# Designing a minibinder for a YbaK/EbsC family protein

The surface covered here is greasy in the middle and charged around the edge. On the target, Leu122, Ile143, Val146 and Val153 offer nonpolar side chains, while Asp20, Glu119, Arg120, Asp125 and Arg141 surround them with charges of both signs. The target is a YbaK/EbsC family protein from the TACK group of archaea, and the sequence below may be one domain of it. All structures and binding effects described here come from computer models, not from laboratory measurements.

Target sequence: MFKQYNDRMLQDYIKEKGVDAEILYFKEHTMTVEAAAENLKVSKDRIIKSILVLNEKNEPFLIILNGDRKISFKKVANVTGSEYIRLAKAREVKEILGYEIGSVPPIFHKNSVRTFVDERVLGYDYVIGGGGSTHSLLKIRPIDIVKLTNASVFDISE

The binder is a 69-residue minibinder that meets this surface with two helices. In the starting model, helix 1 runs past the charged residues and Leu122, and helix 2 covers Ile143, Val146 and Val153. Each mutant below is built on the best design so far and compared with it.

Starting design: SKTKLDKLDKKFGAFYRQLLEKVEKEAPNPNDKELIKKVREAFIQFVKGELTADELSEKLDEFEEEAKQ

The two are predicted to dock like this:
Amino acid sequence: MFKQYNDRMLQDYIKEKGVDAEILYFKEHTMTVEAAAENLKVSKDRIIKSILVLNEKNEPFLIILNGDRKISFKKVANVTGSEYIRLAKAREVKEILGYEIGSVPPIFHKNSVRTFVDERVLGYDYVIGGGGSTHSLLKIRPIDIVKLTNASVFDISE
Amino acid sequence: SKTKLDKLDKKFGAFYRQLLEKVEKEAPNPNDKELIKKVREAFIQFVKGELTADELSEKLDEFEEEAKQ
């Protein structure tokens, strides 16, 4: 039986690792970037998303960027040495990372995946990302994202 | 330690964001792009344990002076 990752496992992970991070819970089942920013009274620029992509060889990469920006597939292909990049399908996200689309945290995944952080993410002392469920978010420092995922940092958004 | 790291994260983030905004608002300047690269590389060295927090803070002071020239 596939073991799905969730917010409770993420909480245990951040406690075990001693990460200065916090899972934030909300009553609403659906969160948008706008709703998250308003509820937290923070700039939308602090909201991040974690997007799984694959190249022509079906090699997976995790792309972490601000929620208001788009992945530059050209820039990602360039820094990964890939011919082209595509978004992962929902089944690929669940199989590879262990989460549903929209719930993917920037850390703690079923499988280790080469991770790339857009350089703009580093512009804040904390950011808000997916928290492992439709009703949770993760407040975390970018330095801890990079450290825990061994991410490379590039200009990969538009 | 934790308070020191928090101050360093804020210092780094504010400075780095300011540099990125400058490049986006103005005509591209090779010196600004090179400085962004240096700042990013120093951050990565710090994350890897190749720089201490004090060393990164000192480098940020140097980069801030470079940005004024």

## 1. F12Y/Y16M/F43H

This triple mutant is predicted to destabilize the complex strongly, so the starting design remains the best so far. In that design, the binder's Phe12 and Tyr16 on helix 1 and Phe43 on helix 2 all touch the target's Leu122. Tyr16 also hydrogen-bonds to Glu119, and Phe43 reaches Ile143. The model finds no reliable placement for the mutant, so its new contacts are unknown. One plausible factor is the added polarity of Tyr12 and His43 beside nonpolar residues, but the three substitutions cannot be separated.

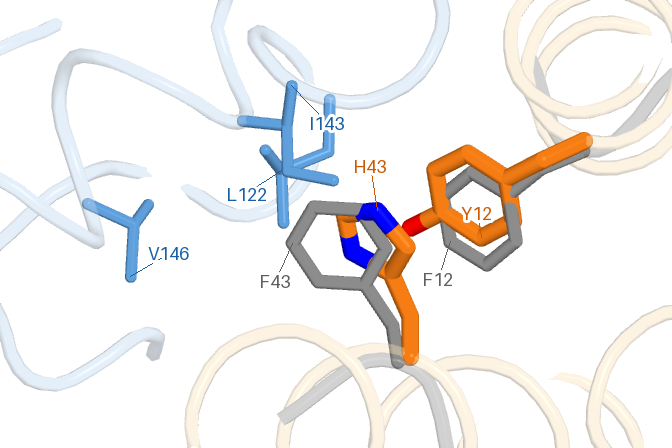
F12Y and F43H near the target's Leu122, Ile143 and Val146, with the old side chains in gray, the new ones in orange and the target in blue. Here and below, any dashes link polar atoms that lie close in one sampled model; a bond that most other predictions lack is treated as absent in the text.

## 2. I44V

The predicted effect is negative, and Ile44 stays. This helix 2 residue lies against the target's Val153, and valine keeps that contact. Valine is smaller, so it probably covers the nonpolar partner less fully.

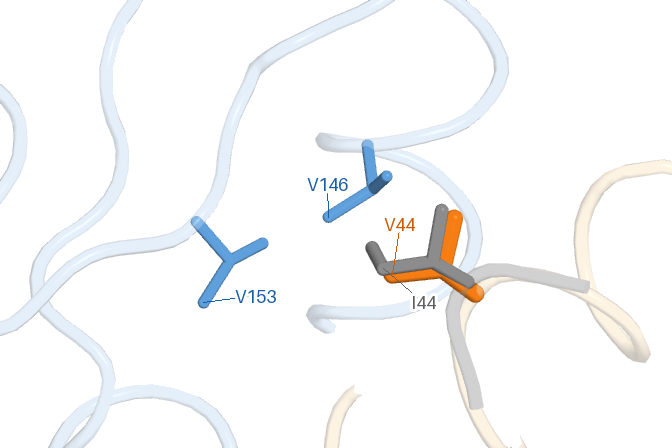
I44V beside the target's Val146 and Val153.

## 3. F12I

On its own, this substitution has a large negative predicted effect, and the best design so far keeps Phe12. The phenylalanine rests on the target's Leu122 from helix 1. Isoleucine is also nonpolar, but it is smaller and has no aromatic ring, which may leave Leu122 less well covered. The model does not settle on a trustworthy pose, so the replacement contact cannot be checked.

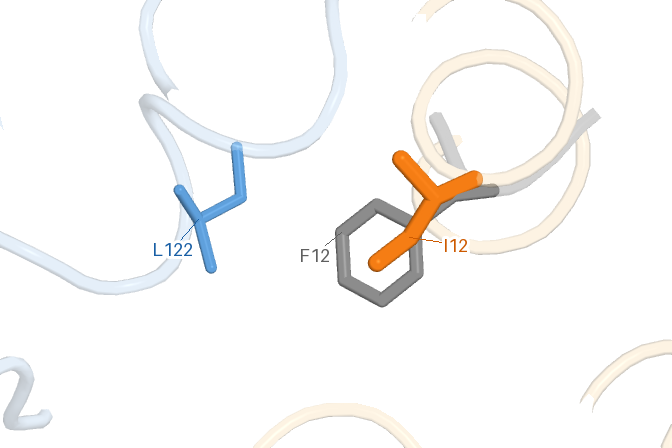
F12I facing the target's Leu122.

## 4. F12I/F43M

The double mutant is predicted to destabilize the complex by a wide margin, and neither substitution is kept. Both original phenylalanines touch the target's Leu122, one from each helix, and Phe43 also touches Ile143. Isoleucine and methionine are nonpolar but not aromatic, so the loss of two rings may matter here. Again there is no dependable pose. F12I is already unfavorable alone, so this result says little about F43M itself.

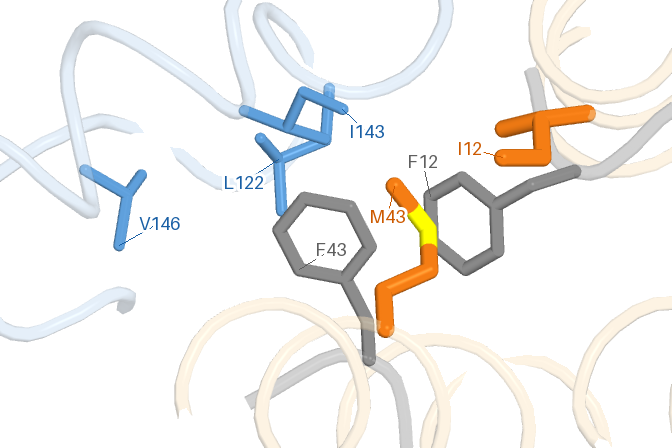
F12I and F43M near the target's Leu122, Ile143 and Val146.

## 5. R17E/I44T

The predicted effect is strongly negative, and the best design so far is unchanged. Arg17, on helix 1, hydrogen-bonds to the backbone of the target's Gly123 and lies along Gly123 and Tyr124. Ile44, on helix 2, covers Val153. R17E reverses a charge and I44T puts a polar group near a valine, so either could contribute. The mutant's own contacts remain unresolved.

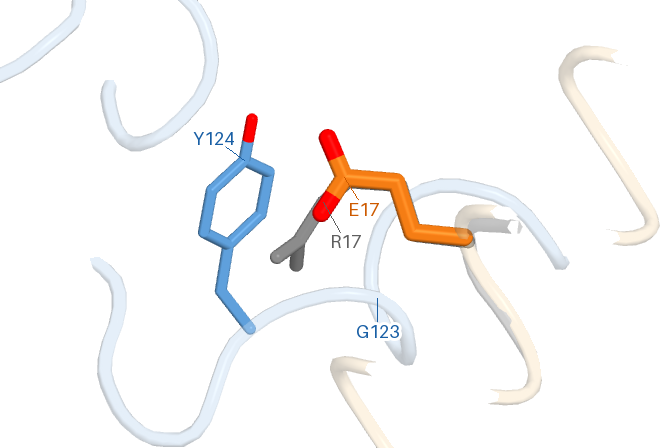
R17E, laid onto the earlier design's pose, near the target's Gly123 and Tyr124.

## 6. D9Y/R17D

This pair is predicted to destabilize the complex severely, and the starting residues stay. Asp9 on helix 1 forms a salt bridge with the target's Arg141 and also touches Asp125. Arg17 holds the Gly123 backbone and contacts Tyr124. D9Y removes the negative charge that pairs with Arg141, while R17D reverses the charge at position 17. The pose is too uncertain to show which change matters more.

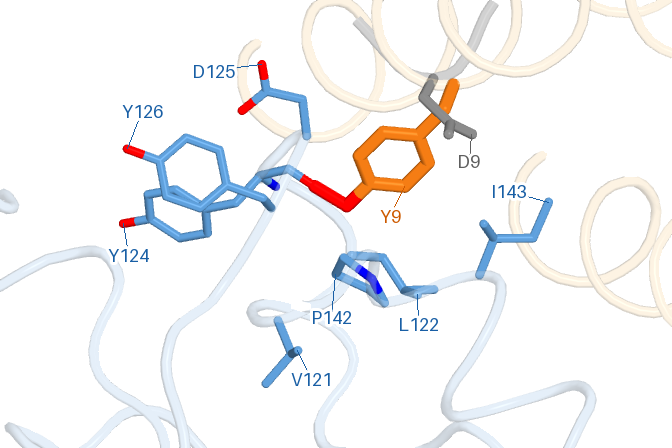
D9Y in a region that includes the target's Leu122, Asp125 and Ile143.

## 7. G13A

The predicted effect is positive and large, so G13A is carried forward as the best design so far. Gly13 sits on helix 1 with only slight contact to the target's Leu122, Gly123 and Tyr124. Alanine makes firmer contact with Gly123 and Tyr124, and the binder's Lys10 gains a salt bridge with Asp125. The likely reason is size: a single methyl group seems to fill a small space that glycine leaves open.

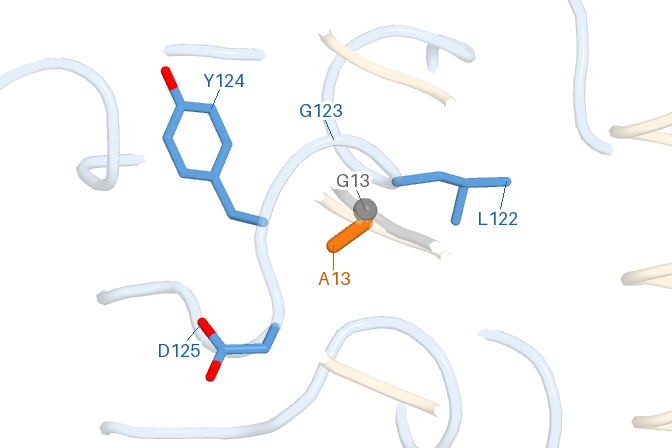
G13A near the target's Leu122, Gly123, Tyr124 and Asp125.

## 8. A13M/L20K/E24D

Together these helix 1 substitutions have a large negative predicted effect, and Ala13, Leu20 and Glu24 all remain. Ala13 touches the target's Gly123 and Tyr124, Leu20 lies on Glu119 and Arg120, and Glu24 forms a salt bridge with Arg120. Methionine is much bulkier than alanine, which may be too much for the space at position 13. With no convincing pose and three changes at once, the blame cannot be assigned.

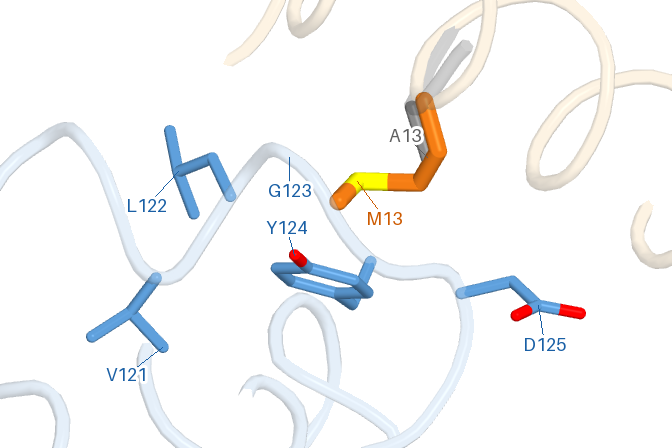
A13M, laid onto the earlier design's pose, near target residues including Leu122, Gly123 and Tyr124.

## 9. L5E/D9L

This double mutant is predicted to stabilize the complex, and both substitutions are carried forward. In the best design so far, Leu5 has no lasting contact with the target, and Asp9 only grazes Asp125, Arg141 and Ile143. Glu5 now forms a salt bridge with Arg141, and Leu9 settles against Ile143. The binder's Lys10 loses its salt bridge with Asp125. The gain may come from matching charge with charge and nonpolar with nonpolar, though the two substitutions are not tested apart.

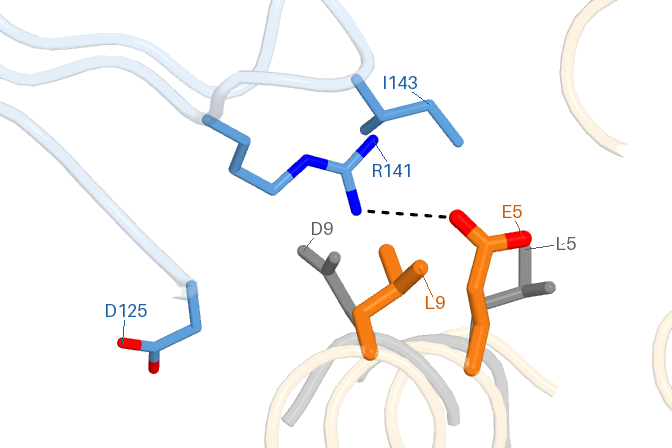
L5E and D9L near the target's Asp125, Arg141 and Ile143.

## 10. L20W/F43I/I44K

The predicted effect is negative, and none of the three changes is kept. On helix 1, Trp20 keeps the contacts with the target's Glu119 and Arg120 and adds Asp155. On helix 2, Ile43 still touches Leu122 but loses Ile143, and Lys44 no longer holds Val153. A charged lysine is a poor replacement for isoleucine beside a valine, which may outweigh the extra reach of the tryptophan.

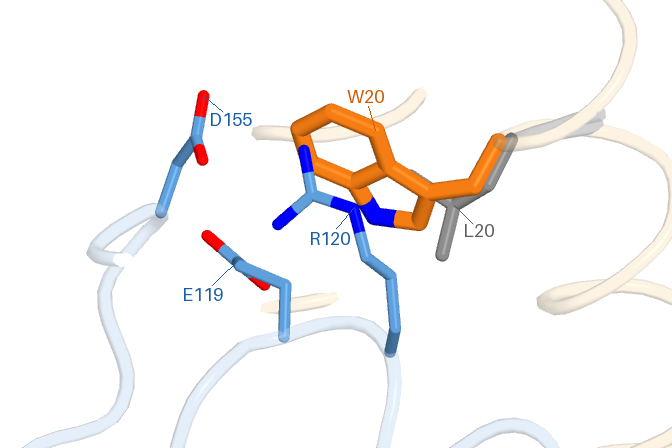
L20W near the target's Glu119, Arg120 and Asp155.

## 11. Y16F/K33E/V47A

As a set, these substitutions are predicted to stabilize the complex, and all three join the best design so far. Phe16 gives up the hydrogen bond to the target's Glu119 but still touches Glu119 and Leu122. Residue 33, on helix 2, has no steady target contact before or after. Ala47 keeps Ile143 and Val146 but lets go of Lys147. Meanwhile the binder's Phe43 gains Pro142 and Val146, and Arg40 gains contact with Glu119. The smaller alanine may let helix 2 sit better, but no single substitution can be credited.

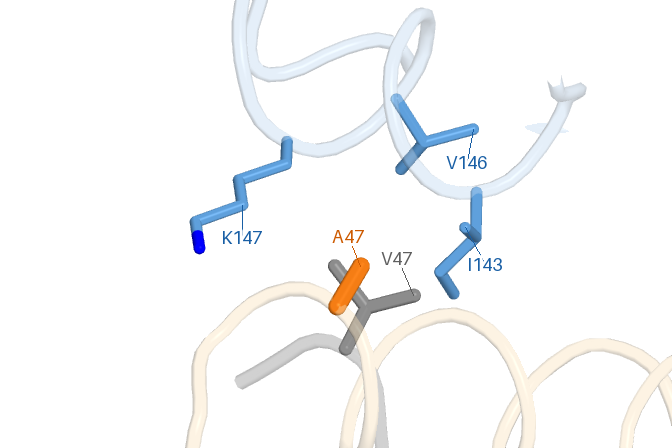
V47A near the target's Ile143, Val146 and Lys147.

## 12. E5Y

The predicted effect is neutral, and Glu5 is retained. Tyrosine replaces the salt bridge to the target's Arg141 with contact along the same residue. The binder's Leu9 also comes to touch Arg141, while Lys2 loses some contact with Asp20. An aromatic side chain can lie well against arginine, which may offset the lost charge pairing.

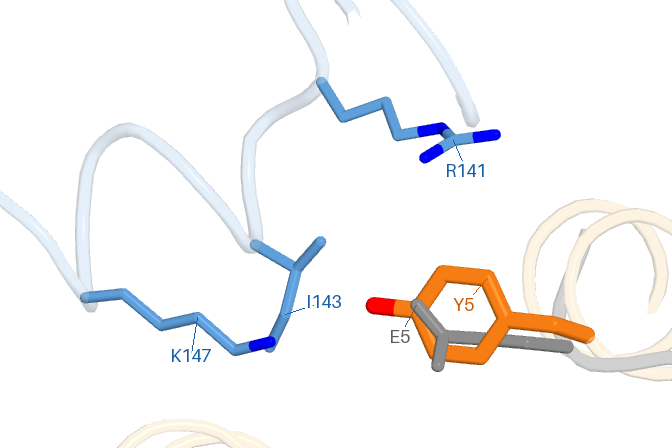
E5Y near the target's Arg141, Ile143 and Lys147.

## 13. A13K

This single substitution is predicted to destabilize the complex strongly, so Ala13 stays. Lysine still touches the target's Gly123 and Tyr124 and even adds Asp125. However, it also brings its positive charge near the target's Arg46, and the binder's Arg40 loses contact with Glu119. Repulsion between like charges is a reasonable explanation.

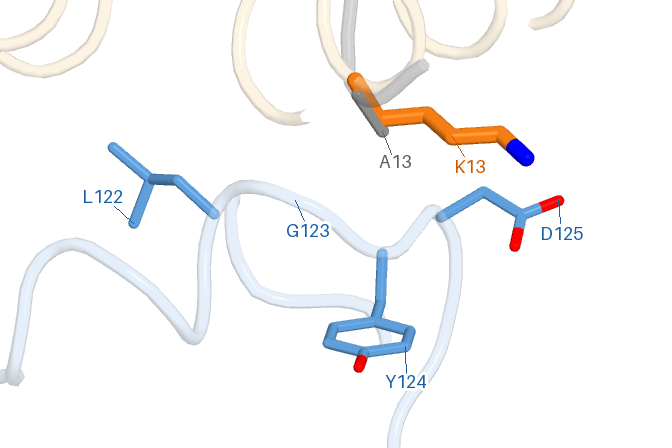
A13K near the target's Leu122, Gly123, Tyr124 and Asp125.

## 14. R17E/E24V

The predicted effect is strongly negative, and both original residues are kept. Glu17 still touches the target's Gly123 but loses the hydrogen bond to its backbone and the contact with Tyr124. Val24 has no steady contact, so the salt bridge to Arg120 disappears. Two polar interactions are lost together, which probably explains the result without showing how much each one matters.

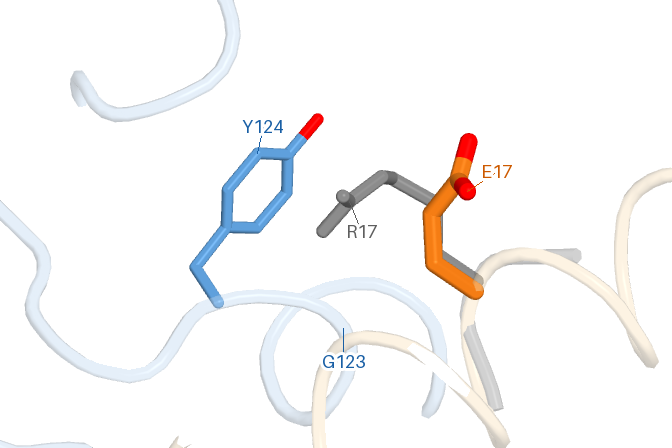
R17E near the target's Gly123 and Tyr124.

## 15. F43D/A47M

This helix 2 pair is predicted to destabilize the complex greatly, and the best design so far does not change. Phe43 touches the target's Leu122, Pro142, Ile143 and Val146, and Ala47 shares the last two. Aspartate would place a negative charge among these nonpolar residues, a likely source of trouble. The larger Met47 may add to it, but the model offers no firm pose to judge by.

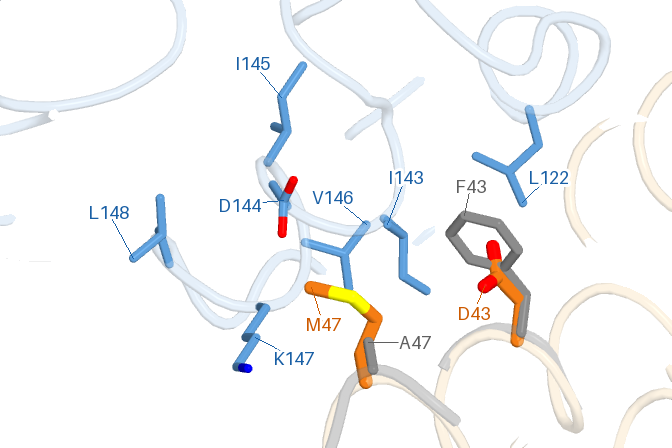
F43D and A47M, laid onto the earlier design's pose, near target residues including Leu122, Ile143 and Val146.

## 16. K2P/K10R

The predicted effect is close to zero, and Lys2 and Lys10 remain. Pro2, near the start of helix 1, loses the salt bridge with the target's Asp20 but also removes a positive charge from near Arg141. Arg10 keeps contact with Asp125 and adds a salt bridge. These gains and losses may roughly cancel.

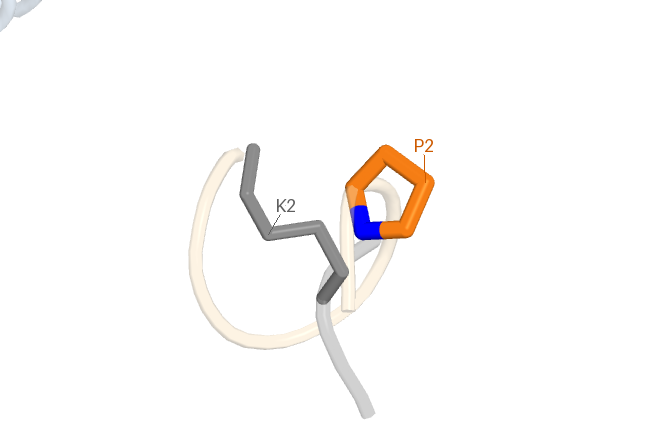
K2P, with the old binder laid onto the new pose and no target residue close enough to be drawn.

## 17. A13T/F46M

The double mutant has a negative predicted effect, and neither substitution is adopted. Thr13 touches the target's Gly123 and Tyr124 as alanine does, and adds Leu122 and Asp125. On helix 2, Met46 keeps the contact with Ile143 that Phe46 makes. The listed contacts therefore do not explain the decline.

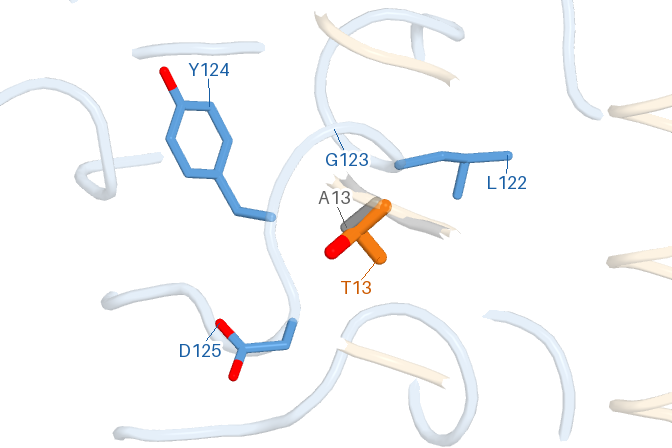
A13T near the target's Leu122, Gly123, Tyr124 and Asp125.

## 18. E5V

The predicted effect is again neutral, and Glu5 stays. Valine cannot form the salt bridge with the target's Arg141 and only brushes against it. The binder's Leu9 gains contact with that arginine, and Lys2 no longer sits close to it. These shifts may compensate for the missing charge pair.

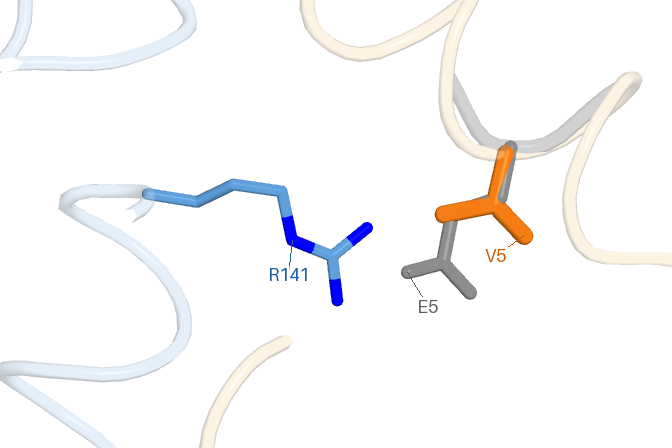
E5V near the target's Arg141.

## The final design

The overall best is the mutant from trial 11. It carries L5E, D9L, G13A, Y16F, K33E and V47A, and its predicted improvement over the starting design is large.

Final design: SKTKEDKLLKKFAAFFRQLLEKVEKEAPNPNDEELIKKVREAFIQFAKGELTADELSEKLDEFEEEAKQ

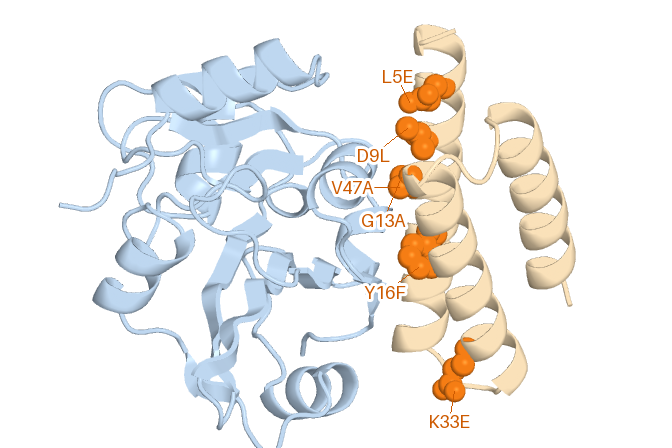
The whole final complex, with the target in pale blue, the binder in pale orange and the side chains that differ from the start as orange spheres.

## What this target wants from a binder

The predictions favor nonpolar side chains over the target's greasy center. Phe43 and Ile44 on helix 2 cover Leu122, Pro142, Ile143, Val146 and Val153, and no replacement tried at either position helps. Only I44V is tested alone, so the case for Phe43 rests on combinations. Phe12 also looks important, since F12I is costly by itself, although the final model lists no contact for it.

Position 13 is the clearest lesson. Alanine is predicted to be much better than glycine, and lysine much worse than alanine. Threonine and methionine appear only in unfavorable combinations, so a small, uncharged residue is the safest choice beside Gly123 and Tyr124. Position 47 may also suit a small residue, but that evidence is shared with other substitutions.

Around the edge, the predictions favor keeping Arg17 on the Gly123 backbone and Glu24 paired with Arg120. Acidic residues at position 17 fail every time, though always with a second change. Leu9 against Ile143 belongs to a favorable pair. Position 5 is forgiving, with glutamate, tyrosine and valine predicted to be about equal.

What to avoid is charge facing the nonpolar center, a positive charge near Arg46, and bulk at position 13. Added contacts alone are a weak guide, because Lys13 and Thr13 both touch more of the target in mutants predicted to bind less well.